# Editing an antibody Fv against a DUF503 protein

The target is a DUF503 domain-containing protein from Armatimonadota, possibly a single domain of it.

Target sequence: MLIGALTVSYRLEGVETLKAKRQVVRGLLDSARNKFRIAAAEVEDLNLIGNVTLGFAAVSNDRRHLASLLQHLKEHLDSRMSYRITELREEVFEV

Starting Fv, numbered sequentially along each chain: VH: EVQLVESGGGLVQPGGSLRLSCAASGFSITTSAQVWVRQAPGKGLEWVAFITPVSGKTYYADTMKGRFTISRDNSKNTLYLQMNSLRAEDTAVYYCTRLTYTPYPEGVWGQGTLVTVSS VL: DIQMTQSPSSLSASVGDRVTITCSASSSIYDVYWYQQKPGKSPKPWIYRTNNLESGVPSRFSGSGSGTDFTLTISSLQPEDFATYYCQHDYGGKLTFGQGTKVEIK

Modelled complex:
Amino acid sequence: MLIGALTVSYRLEGVETLKAKRQVVRGLLDSARNKFRIAAAEVEDLNLIGNVTLGFAAVSNDRRHLASLLQHLKEHLDSRMSYRITELREEVFEV
Amino acid sequence: EVQLVESGGGLVQPGGSLRLSCAASGFSITTSAQVWVRQAPGKGLEWVAFITPVSGKTYYADTMKGRFTISRDNSKNTLYLQMNSLRAEDTAVYYCTRLTYTPYPEGVWGQGTLVTVSS
Amino acid sequence: DIQMTQSPSSLSASVGDRVTITCSASSSIYDVYWYQQKPGKSPKPWIYRTNNLESGVPSRFSGSGSGTDFTLTISSLQPEDFATYYCQHDYGGKLTFGQGTKVEIK
Repeated sequence: MLIGALTVSYRLEGVETLKAKRQVVRGLLDSARNKFRIAAAEVEDLNLIGNVTLGFAAVSNDRRHLASLLQHLKEHLDSRMSYRITELREEVFEV
Repeated sequence: EVQLVESGGGLVQPGGSLRLSCAASGFSITTSAQVWVRQAPGKGLEWVAFITPVSGKTYYADTMKGRFTISRDNSKNTLYLQMNSLRAEDTAVYYCTRLTYTPYPEGVWGQGTLVTVSS
Repeated sequence: DIQMTQSPSSLSASVGDRVTITCSASSSIYDVYWYQQKPGKSPKPWIYRTNNLESGVPSRFSGSGSGTDFTLTISSLQPEDFATYYCQHDYGGKLTFGQGTKVEIK
């Protein structure tokens, strides 16, 4: 069984409260979940207003399918750019 | 072993063009923002341009707009700065850097390459 | 566009002195990043997200601030702290550096 993991960090602008940040985060997570069958959460920077770090995970028995899924997820996340992606980390493990 | 190495600096006449290169090793330039920063002799740091991960969206300082182009070649793990219509005030050491807003991965700066614009 | 103004432009202090450098933004910002640069060398990341020391930075350094006013403090100045310090901010995809503060040892 293969697990694909993706961590994506964003720099925000025009967001002044943690409440407003949580709305942004919910929107990004919901958008990804609606398009992909994927686990998603905010995983770091929860108390910082200007930064968001999201984690995603998927399972597959096919490495090519998993690579394609992660690539489409990255493109989807990047296409919703009211907010700038600053960095990302990607890993694939066998379990 | 993470490293950025700039090259391509030199003497050029006003109105001329120059392309700077920045070779990255120990990491992929597609996983973080890559940035050009310059420093005129005896002066402070000035941001020039950056390129984002994934799709490579580009951003420029207002003073460079239309004259400078940031790009990358992912297969060579190399960042570029194309500089056109050079002026004397573009004389500076040009640094490439990986600026990050998280502690992982760490920020990295190259040693810089000198560009001199003089007749 | 946000302007970043450092104060003072330069200062001279004795070993052991407490030194404070300020960085003021023209409008409210989330955070600042600090860099140390010694003559003839590339800048080094020093403090990230206003108040977090980069790896290897001595504990005599600290950062603080919010809104428009941010500080870098050296609690007991040492000879190796001779350098120029820059604050930096990223807003709307525009990176802005302060003009720098040169710290000289008396």

All structures here are predictions, and every binding outcome is computed from them rather than measured.

## The light-chain loops and the target helix

VL D31 in CDR-L1 forms a salt bridge with target R11, and VL Y91 in CDR-L3 rests against target E13. Does VL D31S+Y91E raise, lower or preserve predicted binding?

It lowers it sharply, and no reliable pose emerges. Serine gives up the charge pairing, while glutamate may repel E13. Either edit could be responsible.

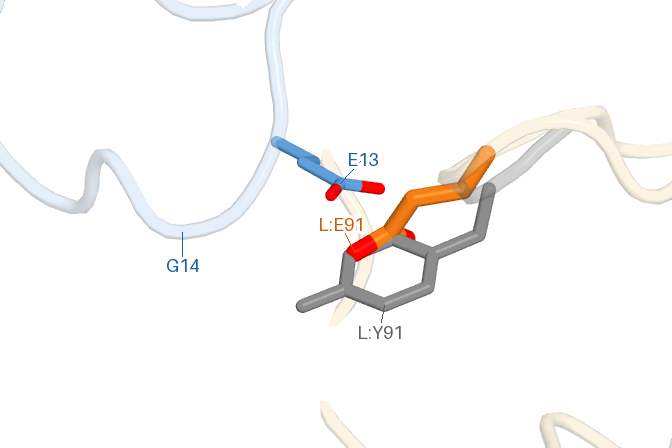
VL Y91E laid onto the earlier pose near target E13 and G14, with the old side chain gray, the new one orange and target residues blue. The close-ups each come from a single predicted structure, whose polar contacts are dashed; only those that persist from model to model count as bonds in the text.

VH S55 in CDR-H2 hydrogen-bonds to D78 on the target helix through its backbone and side chain. Is VH S55T predicted to strengthen binding?

No, predicted binding weakens, and the pose is uncertain. Threonine keeps the hydroxyl, but its branched shape may suit this loop less well.

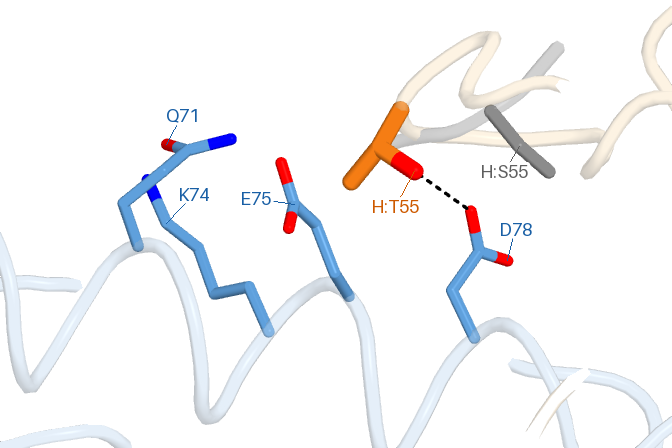
VH S55T beside target Q71, K74, E75 and D78.

VL Y30 in CDR-L1 lies against target L12, I49 and G50 and hydrogen-bonds to the backbone of V15. Is the VL Y30R mutant a stronger or a weaker predicted binder than the starting design?

A much weaker one, with no dependable pose. In this background, the aromatic ring's packing may be needed to steady the complex.

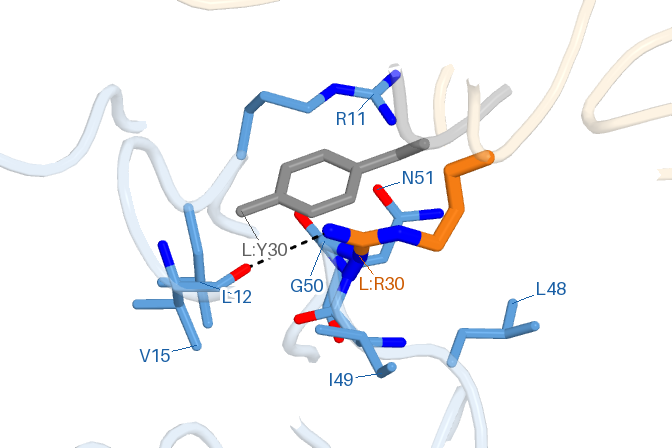
VL Y30R among target R11, L12, V15 and L48 through N51.

## The heavy-chain loops along the target strand

VH P105 in CDR-H3 only grazes target E87. Would dropping VH P105S from the panel mean missing a better predicted binder?

Yes, a far better one, which becomes the current lead. Serine hydrogen-bonds to E87, and neighboring VH Y104 gains packing and a hydrogen bond with target E44. Removing the rigid proline probably lets the loop settle against the target.

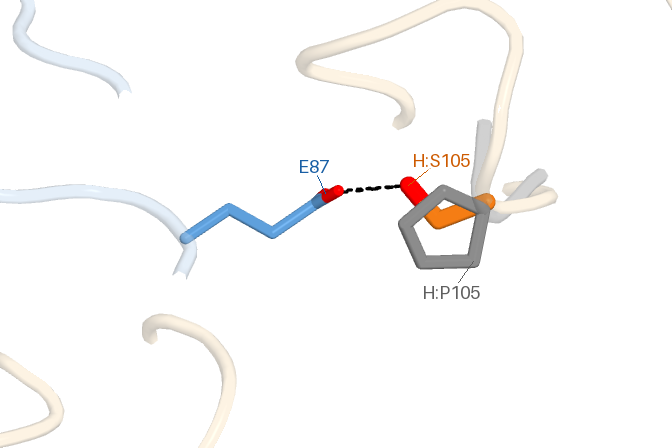
VH P105S beside target E87.

VH S32 in CDR-H1 brushes target T86 and E87, while VH T52 in CDR-H2 lightly meets target R84 and I85. Would VH S32Y+T52I be a step backward in predicted binding?

Yes, a large one, leaving no trustworthy pose. The bulkier side chains may crowd the loops lining the target strand, though their effects cannot be separated.

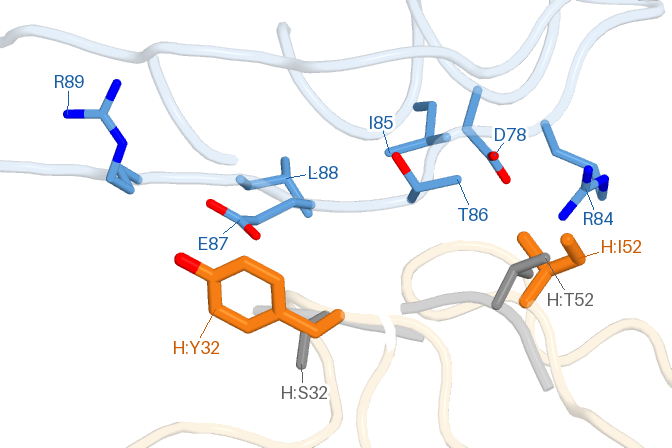
VH S32Y+T52I laid onto the earlier pose near target D78 and R84 through R89.

VH S32G on its own strips away the side chain that skims target T86 and E87. Does predicted binding rise, fall or hold?

It falls steeply. Glycine makes the same faint contacts, but VH P53 and V54 lose their packing on target L88, and VL Y30 loses its packing on target V15. Serine may help shape CDR-H1, with glycine leaving it too flexible.

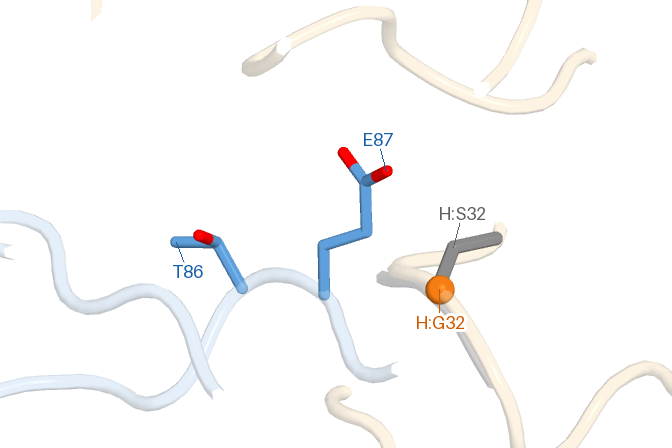
VH S32G next to target T86 and E87.

VH P53 in CDR-H2 nestles against target I85, T86 and L88. Does VH P53D strengthen predicted binding?

No, it becomes far weaker, and the complex cannot be placed reliably. Aspartate likely pays for putting a charge against a largely nonpolar patch, and it removes proline's restraint on the loop.

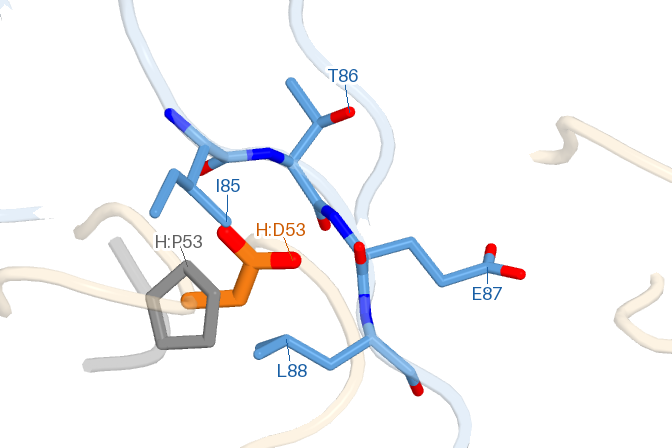
VH P53D laid onto the earlier pose along target I85 through L88.

## Across the heavy- and light-chain contacts

VH F50 in CDR-H2 leans on target R84, and VH S105 hydrogen-bonds to target E87. Which better describes VH F50M+S105I, a stronger predicted binder than the current lead or a weaker one?

Neither, as it is about equivalent, and the lead stays. Methionine still covers R84, and isoleucine packs against target E87 and R89. VH S32 gains packing on E87, while VL G92 loses its backbone hydrogen bond to target E13. These changes may balance, which suggests that the serine hydrogen bond at VH 105 is replaceable.

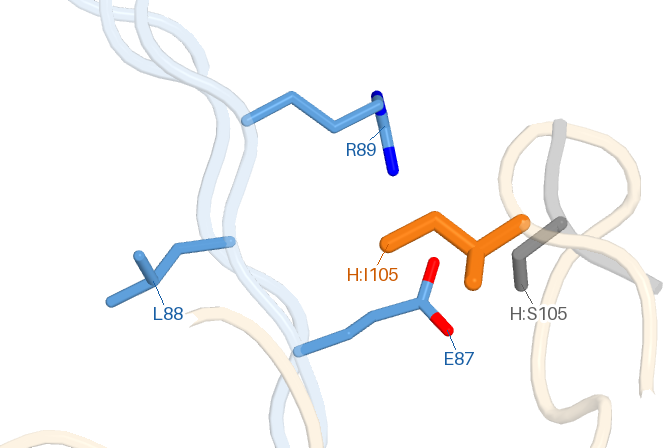
VH S105I beside target E87, L88 and R89.

In the current lead, which carries VH P105S, VH S55 still hydrogen-bonds to target D78. Would skipping VH S55T in this background mean missing a better predicted binder?

No, predicted binding declines. Threonine keeps the hydrogen bonding and adds packing on D78, and VH Y101 gains contact with target R11. However, VL G92 loses its backbone bond to target E13. The local contacts do not explain the decline, though the extra methyl may shift the fit.

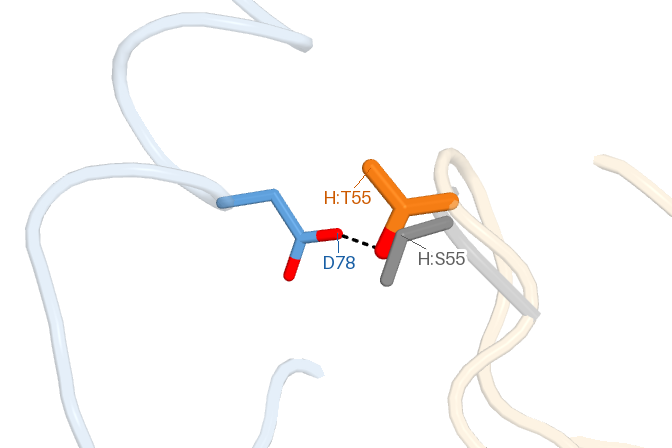
VH S55T next to target D78.

VH S32 has only glancing contact with target T86 and E87. VL Y30 hydrogen-bonds to the target V15 backbone and packs against V15, I49 and G50. Would VH S32T + VL Y30F be a step backward for predicted binding?

Yes, it worsens. Threonine presses on E87, while phenylalanine, lacking a hydroxyl, loses the V15 bond and lies against target L12, E13 and G50. VL D90 also comes close to the like-charged E13. The lost bond and this repulsion are plausible costs, but neither edit is isolated.

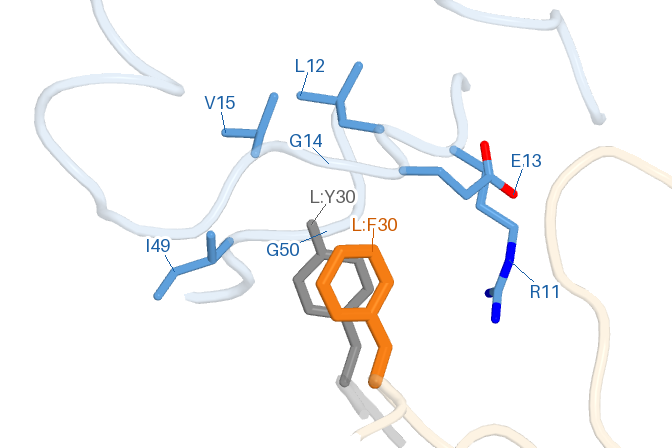
VL Y30F among target R11 through V15, I49 and G50.

## Around the target's arginines

VH A33 in CDR-H1 pairs backbone to backbone with target T86. VL Y30 packs against the target loops and hydrogen-bonds to the V15 backbone. Does VH A33D + VL Y30R raise, lower or preserve predicted binding?

It raises it, and this mutant becomes the current lead. Aspartate keeps the backbone pairing and adds a salt bridge to target R84. Arginine retains the V15 bond and the contact with target G50, while VH Y104 loses its hydrogen bond to target E44.

VL Y30R alone fared badly in the starting design, so context matters. The new salt bridge, VH P105S or both may make it tolerable, but neither edit in this pair can take sole credit.

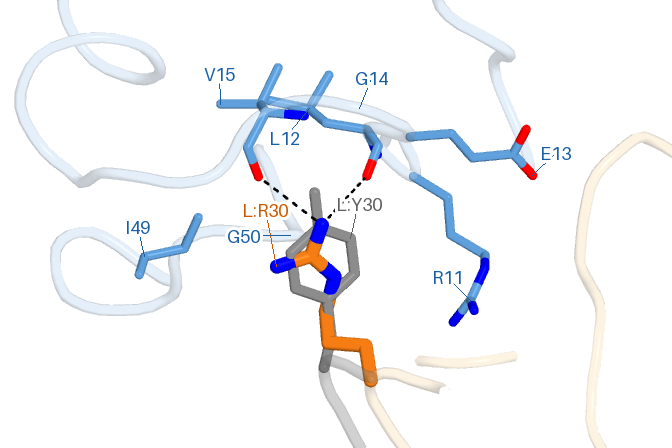
VL Y30R among target R11 through V15, I49 and G50.

VL D90 in CDR-L3 forms a salt bridge with target R84 and a backbone hydrogen bond to target R11, and it sits near target E13. Is VL D90E expected to strengthen binding?

Yes, and it takes over as the current lead. Glutamate keeps those interactions and adds a salt bridge to R11. Its extra length apparently lets it reach both arginines, outweighing some lost heavy-chain packing and the continued closeness of E13.

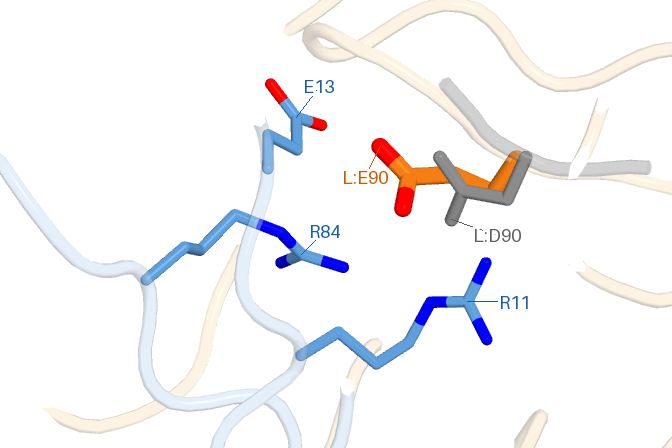
VL D90E with target R11, E13 and R84.

## Ring side chains in CDR-H3 and the light chain

VH Y104 in CDR-H3 lies across target E44, D45 and T53. It hydrogen-bonds to D45 and, through its backbone, to target R89. Is VH Y104G a stronger or a weaker predicted binder than the current lead?

A far weaker one. Glycine makes no lasting contact, and VH Y101 loses its backbone bond to target E87. Despite some new contacts elsewhere, the tyrosine seems needed to anchor CDR-H3.

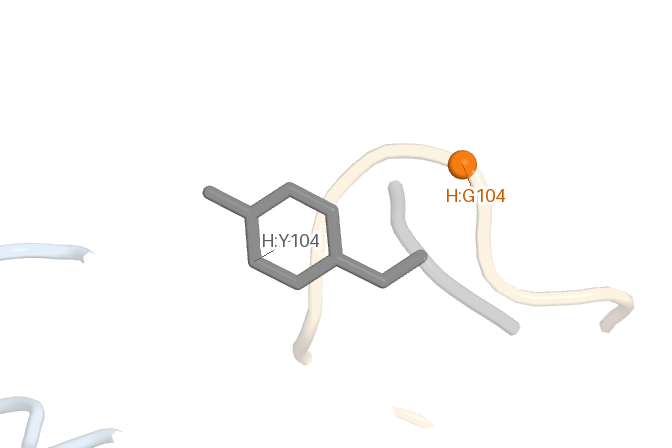
VH Y104G, with the old binder laid onto the new pose and no target residues drawn.

VL Y33 in CDR-L1 just reaches target R11. Would leaving out VL Y33P mean missing a better predicted binder?

No, it is predicted to bind about the same, and the lead is unchanged. Proline has no persistent target contact, but there was probably little to lose. These predictions say little about its effect on folding.

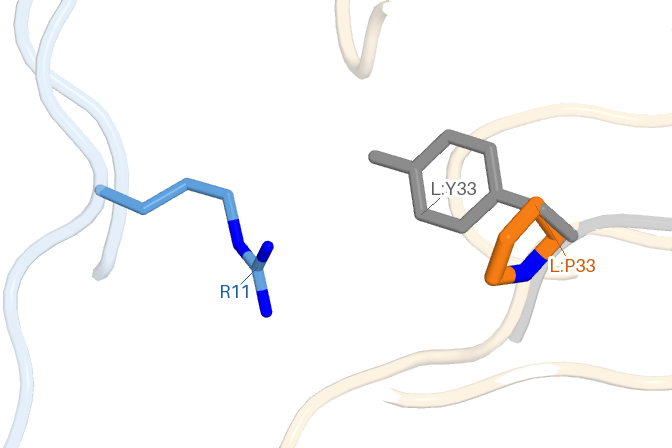
VL Y33P near target R11.

VL H89 in CDR-L3 also makes only marginal contact with target R11. Would VL H89Y be a step backward in predicted binding?

No, it is more like standing still, so the lead remains. Tyrosine is just as marginal against R11, which suggests that this position adds little directly.

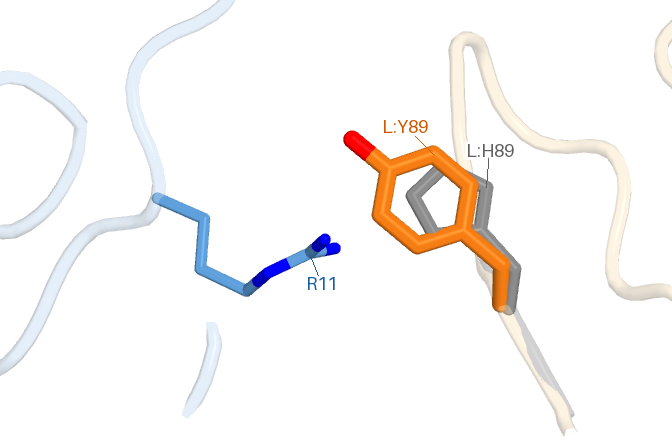
VL H89Y near target R11.

## What the target asks of a binder

The best design carries VH A33D+P105S and VL Y30R+D90E. Its predicted binding is far better than the starting design's, and its interface is modelled with confidence.

Final sequence: VH: EVQLVESGGGLVQPGGSLRLSCAASGFSITTSDQVWVRQAPGKGLEWVAFITPVSGKTYYADTMKGRFTISRDNSKNTLYLQMNSLRAEDTAVYYCTRLTYTPYSEGVWGQGTLVTVSS VL: DIQMTQSPSSLSASVGDRVTITCSASSSIRDVYWYQQKPGKSPKPWIYRTNNLESGVPSRFSGSGSGTDFTLTISSLQPEDFATYYCQHEYGGKLTFGQGTKVEIK

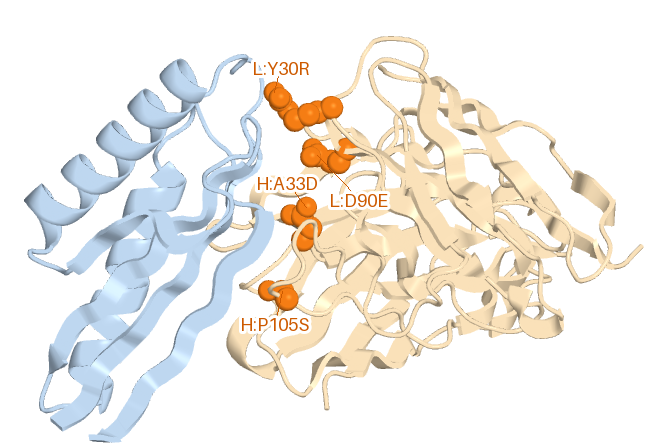
The whole final complex, with the target pale blue, the binder pale orange and side chains that differ from the start as orange spheres.

The predictions favor acidic side chains facing the target's arginines. VH D33 pairs with R84, VL D31 with R11, and the longer VL E90 with both. In the opposite direction, VL R49 pairs with target D45.

Along target I85 through R89, they favor backbone hydrogen bonds from VH T31, Y101 and Y104, with compact, nonpolar proline at VH 53. The ring of VH Y104 covers target E44, D45 and T53. Serine is preferred at VH 55, facing target D78, and at VH 32. At VH 105, serine does better than proline, and isoleucine is tolerated alongside VH F50M.

At VL 30, the favored designs hydrogen-bond to the target V15 backbone, using tyrosine or, in a suitable background, arginine. VL 33 and 89 appear more forgiving.

The predictions argue against glycine at VH 32 or 104, aspartate at VH 53 and threonine at VH 55. With less certainty, since these edits came in pairs, they also discourage extra bulk at VH 32 and 52, phenylalanine at VL 30, loss of the VL 31 charge, and an acid at VL 91 facing target E13.